The binder covers a broad face of a leucine-rich repeat domain-containing protein from Bacteroidales. Neighboring strands make up most of this surface, mixing aromatic and aliphatic side chains with polar and charged ones, and loops border it.

Target sequence: MWYKEKYRIVTENPYNKEKLNGLGLVIYSEWKDSFVNIIQKNEIKHLFLNNSLGWKCSDYTFLRYIKPIETLEIIDTHSVGIKNVEQQHELVTLCLNLPNANDIDYHAFYHLKNVFCYGDKRNDSLFSCNSIEKLYIDDFKIGDKHCIGNLKNLKDLTIANSNITSLSFAKELLQLKSLTILNCKKVQSFSDISFLRNLIRIEIRGVKNLHDINFLANSKNIEVVIIETDKLASIKSLAGLKRIKALALFGKNFLIEDMDLTPIYNLEQLSMLDIPNRKCYPVKINCYWNWNDYGKIRKNWLTEK

Starting binder sequence: PGESLIELIDLNLEGVDNPLVKKIKKAYEEGNFLELVRATRELIKEYENKNSEIAGILYANLPYELYHA

Predicted structure:
Amino acid sequence: MWYKEKYRIVTENPYNKEKLNGLGLVIYSEWKDSFVNIIQKNEIKHLFLNNSLGWKCSDYTFLRYIKPIETLEIIDTHSVGIKNVEQQHELVTLCLNLPNANDIDYHAFYHLKNVFCYGDKRNDSLFSCNSIEKLYIDDFKIGDKHCIGNLKNLKDLTIANSNITSLSFAKELLQLKSLTILNCKKVQSFSDISFLRNLIRIEIRGVKNLHDINFLANSKNIEVVIIETDKLASIKSLAGLKRIKALALFGKNFLIEDMDLTPIYNLEQLSMLDIPNRKCYPVKINCYWNWNDYGKIRKNWLTEK
Amino acid sequence: PGESLIELIDLNLEGVDNPLVKKIKKAYEEGNFLELVRATRELIKEYENKNSEIAGILYANLPYELYHA
Repeated sequence: MWYKEKYRIVTENPYNKEKLNGLGLVIYSEWKDSFVNIIQKNEIKHLFLNNSLGWKCSDYTFLRYIKPIETLEIIDTHSVGIKNVEQQHELVTLCLNLPNANDIDYHAFYHLKNVFCYGDKRNDSLFSCNSIEKLYIDDFKIGDKHCIGNLKNLKDLTIANSNITSLSFAKELLQLKSLTILNCKKVQSFSDISFLRNLIRIEIRGVKNLHDINFLANSKNIEVVIIETDKLASIKSLAGLKRIKALALFGKNFLIEDMDLTPIYNLEQLSMLDIPNRKCYPVKINCYWNWNDYGKIRKNWLTEK
Repeated sequence: PGESLIELIDLNLEGVDNPLVKKIKKAYEEGNFLELVRATRELIKEYENKNSEIAGILYANLPYELYHA
């Protein structure tokens, strides 16, 4: 059932419920030129356009004619005229989940901090945009021919569905607090993650060649560890990571090869644990996973068999 | 996290009795984002041949939900 309303004025981001700085507009219908006046009259700073919720337009030329906004988040099946987004110089957040948006010159945005995009070789200007703090790149098919390491202020990085072979750019991203790697099956080594000493959160799924987590030993402030792989040689390196609050280690027939789960006893702040049980382990793992309880310390994660 | 994905499921699968939809909603209520993502991917796969439009909607929005999580 589609929305009956054509639009809604909001005070919170519709996706994450965070309070907006100013008013947002969610459009559930086709674009109409009357929206130019709605945006101006209500001093709208944040625009949310999702084709899955009824948003439609013939093209994005209207981006030249609306007043400056701070947030533009689009999900669409086309990108006709999307280069007009370059006229929105005051954007802080630009999320473009749409095809063929590869010719946008990111130098047009003076205050850009948060970006979602699809990666290709025509996005070179993206990596010179030093104000970026959060970057989510999907479909990143240029291999290791990128300059992600130039983004010195980056705090939160996600790379998904990419053909990168190396994480050597991590040497340059010393401020990074969150790293997420999804479906990057050509990455050969994860050892460069050891350079990320300020890491708070890591999530690695859909990869190959991940057989140990010793690269986390230097991430002494880490709170969240989510790793999908078939097996790990050991989890002993976790024993020194006293701030871990959420630990998930899983995969097809996931196995800790040395059978040693005792490092979990050292995780005094652990509030959530998701590790599959195996008959060969000397202990039973008493799993619990609920983000509503993040930070609520629990005990008795292991029971002797 | 996951509220916008629940809204899309409700809009597109209203009245459909599907175990995966129930699993996704339970995962959401429990704050179990890992299970929410897993079950959503299973639902996408199930619908690829049933209704490719619904599968496409879920597929397009799941990465964006991950961005906002």

The 69-residue minibinder lays helix 4 across the strands, around target Ile75, Cys95, Phe116 and Tyr136. Helix 1 meets the target's N-terminal region, and helix 3 reaches target Ile226 and Trp289. All structures and outcomes here are computed, and none has been checked by experiment.

## Trial 1: Y64M

Y64M is predicted to stabilize the complex greatly. In helix 4, binder Tyr64 sits against target Tyr15, Ile75, Cys95 and Phe116 and hydrogen-bonds to Glu73. Methionine gives up Glu73 but keeps the other partners, suggesting that a flexible, nonpolar chain fits this largely hydrophobic patch better than a rigid ring. The mutation is carried forward.

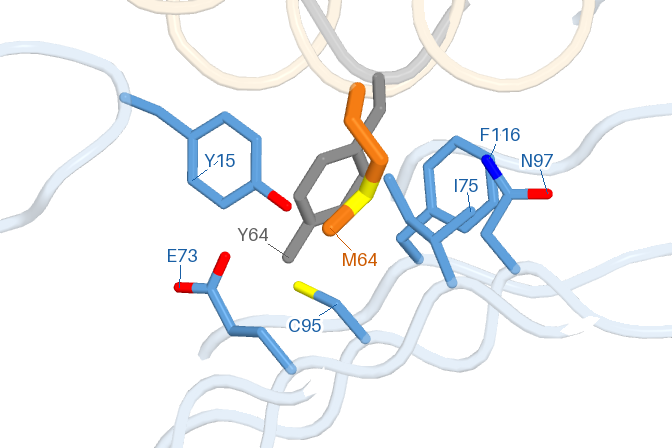
Y64M, with the old side chain in gray, the new in orange, and target residues including Tyr15, Ile75 and Phe116 in blue. Only one of the repeated predictions is pictured each time, with dashes for its possible hydrogen bonds; a bond that most other predictions lack is treated as absent in the text.

## Trial 2: P63N

With P63N, predicted affinity is higher. Binder Pro63 touches target Phe116; asparagine keeps that contact and adds hydrogen bonds to Tyr136 and Asp138. Binder Tyr59 also bonds to target Asp138, while a binder loop loses contact with target Trp289 and Trp291. The new polar pairings probably help, as may removing a proline from helix 4. Asn63 is kept.

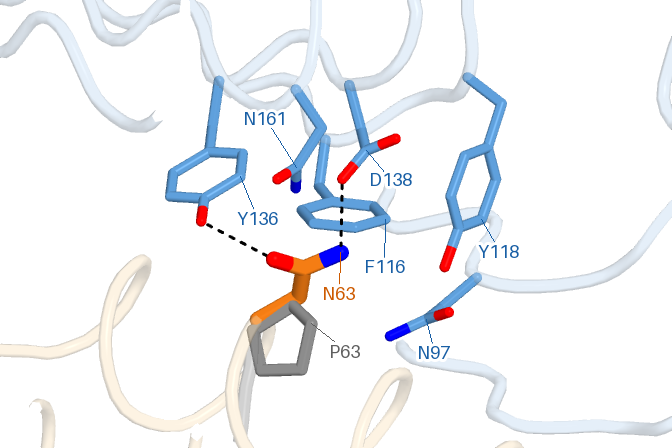
P63N beside target Phe116, Tyr136 and Asp138.

## Trial 3: E7K and A60G

Together, E7K and A60G weaken the modelled interaction. In helix 1, Glu7 only grazes target Leu53, whereas Lys7 brings a positive charge near target Lys17. In helix 4, Gly60 retains alanine's backbone hydrogen bond to target Asn97. Charge repulsion or a helix loosened by glycine could be responsible, and neither mutation is kept.

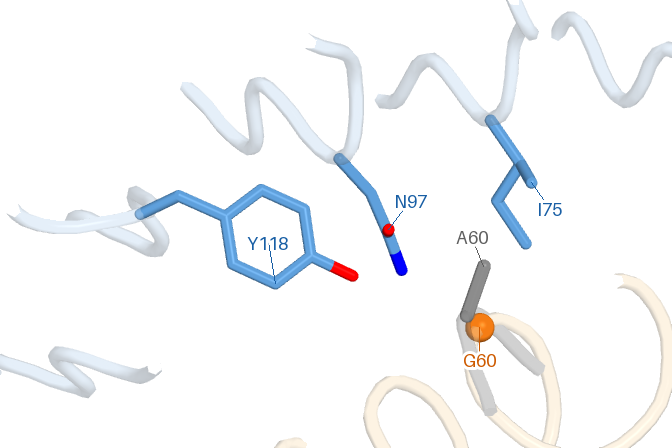
A60G near target Ile75, Asn97 and Tyr118.

## Trial 4: L8V and N12K

For L8V with N12K, computed binding goes up. Binder Val8 rests on target Ser52 and Leu53, as leucine does, and Lys12 reaches Ser52 where Asn12 has no lasting contact. Helix 1 may settle more closely against this loop, though the credit cannot be divided. Both mutations join the best design so far.

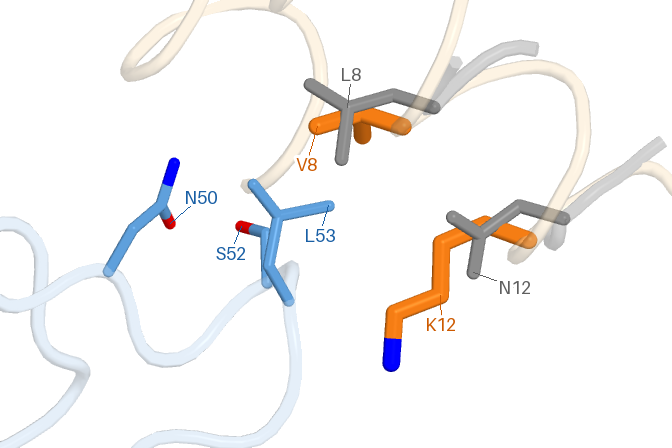
L8V and N12K alongside target Asn50, Ser52 and Leu53.

## Trial 5: R41A

R41A leaves predicted affinity about the same. From helix 3, Arg41 merely brushes target Asn161 and Asn183, so there appears to be little to lose. Alanine makes no consistent contact, and binder Leu34 slips off target Ile226 without evident cost. Arg41 stays.

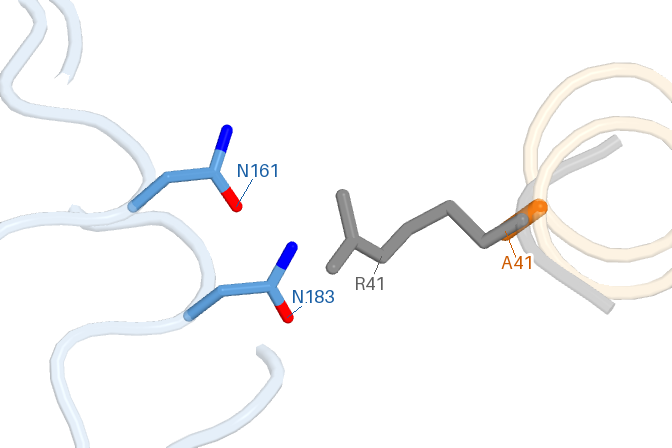
R41A opposite target Asn161 and Asn183.

## Trial 6: K12F and L66E

The pair K12F and L66E is neither favored nor disfavored by the calculation. Binder Phe12 takes over lysine's contact with target Ser52. In helix 4, Glu66 keeps target Tyr136, loses Leu182 and forms a salt bridge with Arg205, but it also approaches the negative Glu203. Attraction and repulsion may cancel. The pair is set aside.

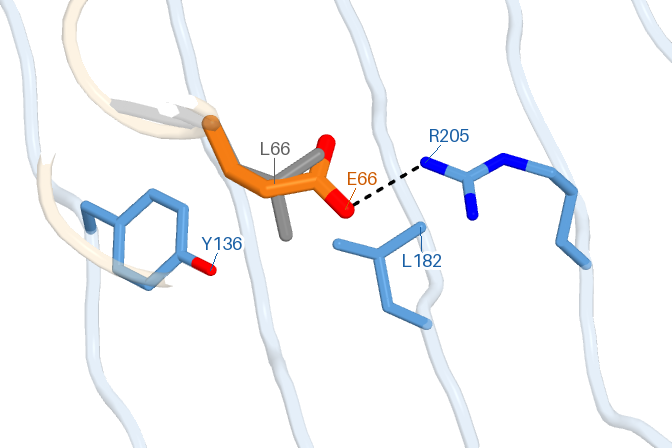
L66E with target Tyr136, Leu182 and Arg205.

## Trial 7: A60S and M64T

Combining A60S and M64T is predicted to destabilize the complex severely. Beforehand, binder Ala60 bonds through its backbone to target Asn97, and Met64 nestles among Tyr15, Glu73, Ile75, Cys95, Asn97 and Phe116. The variant cannot be placed reliably, so its contacts are unknown. Short, polar, β-branched threonine plausibly fills that patch poorly, although this trial alone cannot separate the mutations. Both are dropped.

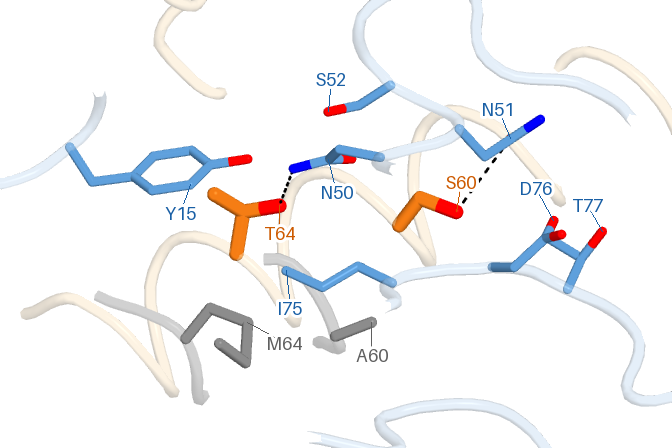
M64T and A60S, with target residues including Tyr15, Ser52 and Ile75.

## Trial 8: Y59K and L66E

With Y59K and L66E, computed binding holds roughly steady. Lysine forfeits the hydrogen bonds from binder Tyr59 to target Asp138 and Asn161. Binder Glu66 trades leucine's packing for a salt bridge to target Arg205, again near Glu203. Elsewhere, binder Arg38 gains a salt bridge to target Asp274, which may offset the losses. Neither mutation is retained.

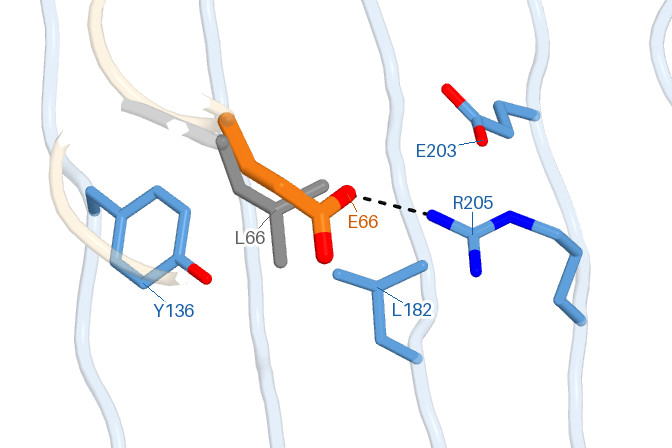
L66E among target Tyr136, Leu182, Glu203 and Arg205.

## Trial 9: Y67F

Y67F makes little difference to the modelled interaction. Either ring on helix 4 lies against target Cys95, Phe116, Lys134 and Tyr136, with a backbone hydrogen bond to Lys134; phenylalanine also touches Asn114 and Val115. The hydroxyl therefore seems dispensable. Tyr67 remains.

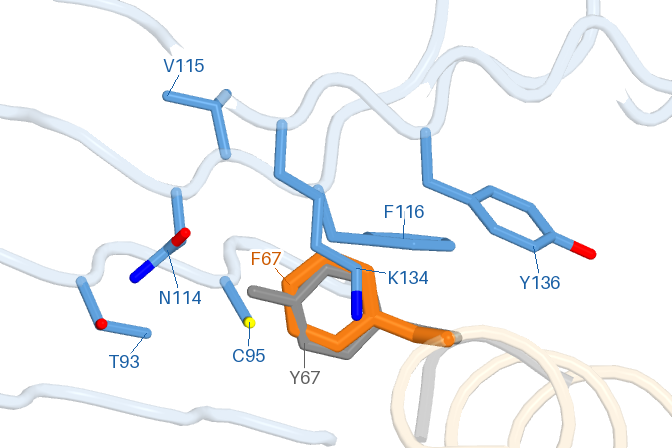
Y67F by target Cys95, Phe116, Lys134 and Tyr136.

## Trial 10: A60S

On its own, A60S leaves predicted affinity essentially unchanged. The bond to target Asn97 uses the binder's backbone, and serine preserves it. This points to M64T as the likely cause of the loss in trial 7, though a joint effect remains possible. Ala60 stays.

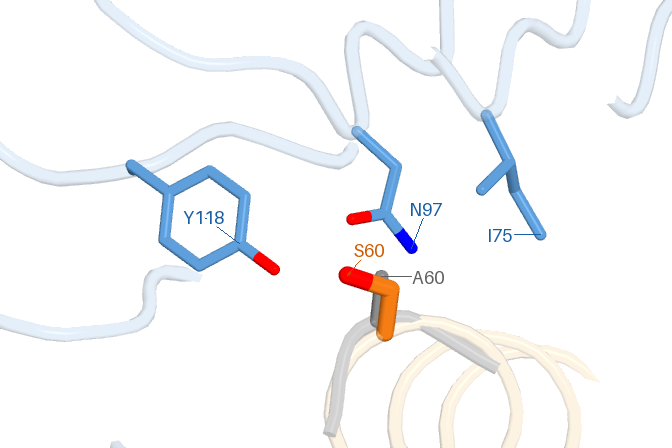
A60S near target Ile75, Asn97 and Tyr118.

## Trial 11: S4N

The calculation is indifferent to S4N. Like serine, asparagine on helix 1 contacts target Tyr15, and it adds a hydrogen bond to the backbone of Pro14. Packing lost elsewhere, including that of binder His68 on target Asn16, may balance the gain. Ser4 is retained.

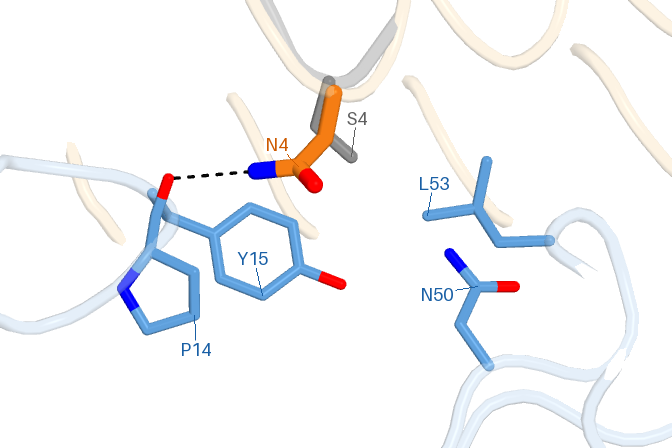
S4N next to target Pro14 and Tyr15.

## Trial 12: L66E

L66E alone is predicted neither to stabilize nor to destabilize the complex. Here glutamate keeps leucine's contacts with target Tyr136 and Leu182 and pairs with Arg205. However, binder Arg41 now lies near that same positive residue. This repulsion, or the cost of stripping water from a charge, could absorb the benefit. Leu66 stays.

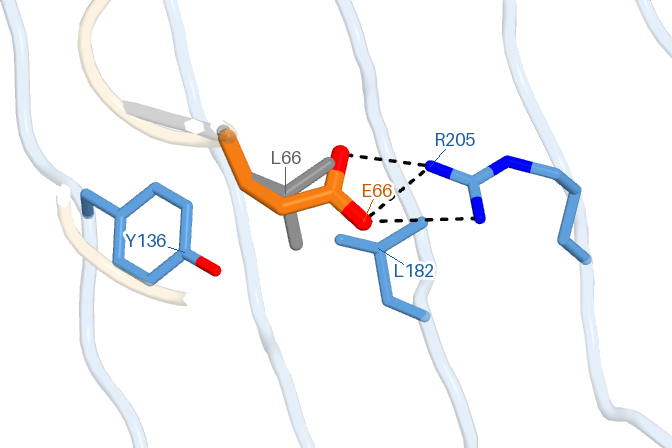
L66E beside target Tyr136, Leu182 and Arg205.

## Trial 13: A60K

After A60K, computed binding is much as before. Lysine preserves alanine's backbone bond and lays its longer chain against target Ile75 and Asn97, while binder Met64 loses touch with target Glu73. The site appears to have room for bulk without rewarding it, and the mutation is not kept.

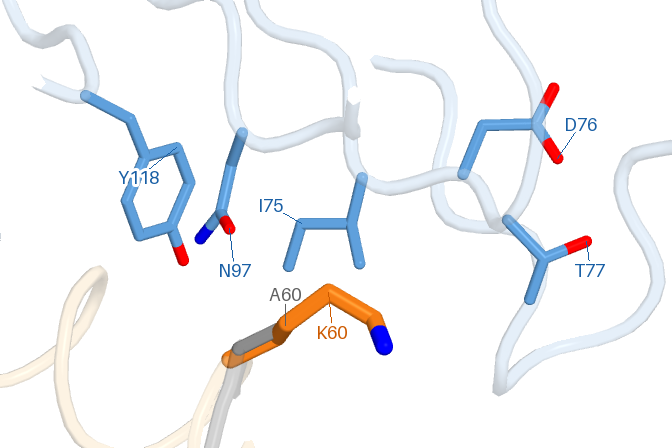
A60K with target Ile75, Asn97 and their neighbors.

## Trial 14: A60L

A60L yields a modelled interaction of similar strength. Leucine keeps the backbone bond and adds contacts with target Ile75, Asn97 and Pro99, but binder Met64 parts from target Glu73 and Phe116. Packing may simply shift from one helical turn to the next. Ala60 remains.

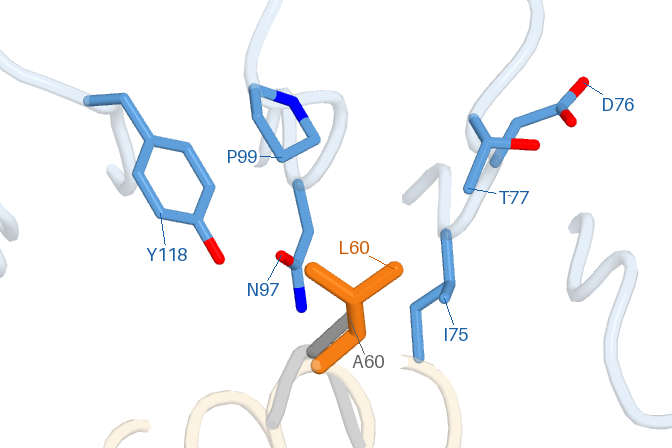
A60L against target Ile75, Asn97 and Pro99.

## Trial 15: R38G and R41A

With R38G and R41A, predicted affinity hardly moves. Binder position 38 only skims target Arg205 as either residue, and Ala41 gives up arginine's faint contacts with target Asn161 and Asn183. Both helix 3 arginines seem peripheral in this design. The mutations are not adopted.

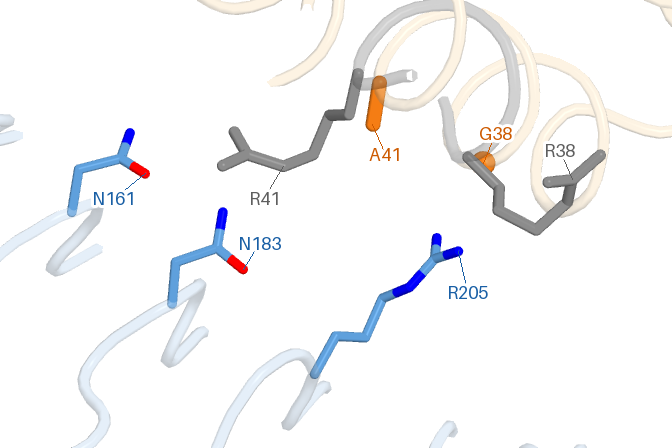
R41A and R38G facing target Asn161, Asn183 and Arg205.

## Trial 16: E7Y and L11Y

E7Y plus L11Y comes out about even in the calculation. Binder Glu7 hydrogen-bonds to target Trp2, whereas Tyr7 scarcely reaches target Leu53. At binder position 11, tyrosine keeps target Leu53 and exchanges Tyr3 for Ser52. The larger rings seem to rearrange this edge without improving the fit, and neither is kept.

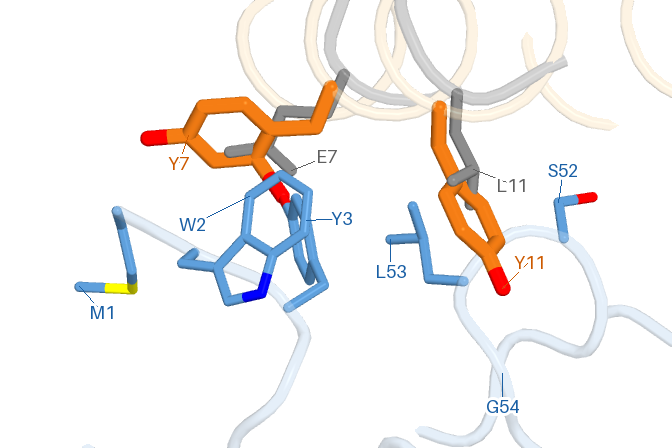
L11Y and E7Y near target Trp2, Tyr3, Ser52 and Leu53.

## What the predictions favor

The best design overall is that of trial 4, carrying L8V, N12K, P63N and Y64M. Its predicted affinity is far higher than that of the start, and its interface is modelled with confidence.

Final binder sequence: PGESLIEVIDLKLEGVDNPLVKKIKKAYEEGNFLELVRATRELIKEYENKNSEIAGILYANLNMELYHA

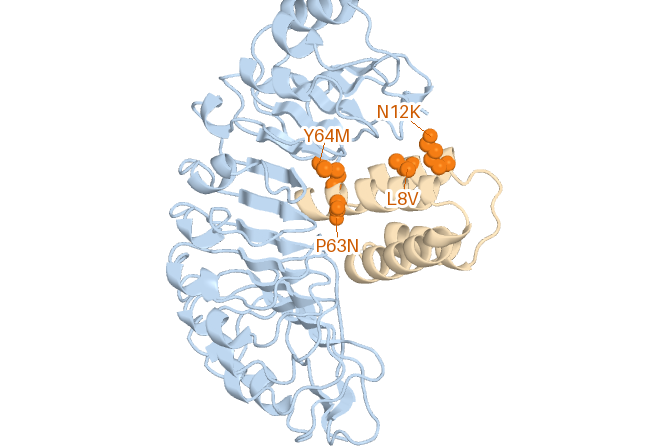
The final complex, with the target in pale blue, the binder in pale orange and side chains that differ from the start as orange spheres.

Helix 4 carries the core of the interface. The predictions favor flexible, nonpolar methionine at binder position 64, and asparagine at 63 to hydrogen-bond with target Tyr136 and Asp138. Either tyrosine or phenylalanine serves at 67. Binder Asn61 and His68 supply further hydrogen bonds, and Leu34 adds hydrophobic contact from helix 3, though none of these is varied. On helix 1, Val8 and Lys12 are favored as a pair beside target Ser52 and Leu53.

Binder position 60 accepts alanine, serine, lysine or leucine, and 66 accepts leucine or glutamate, so extra packing or a salt bridge there brings no predicted gain. The predictions argue against proline at 63, tyrosine and probably threonine at 64, and the combination of Lys7 with Gly60.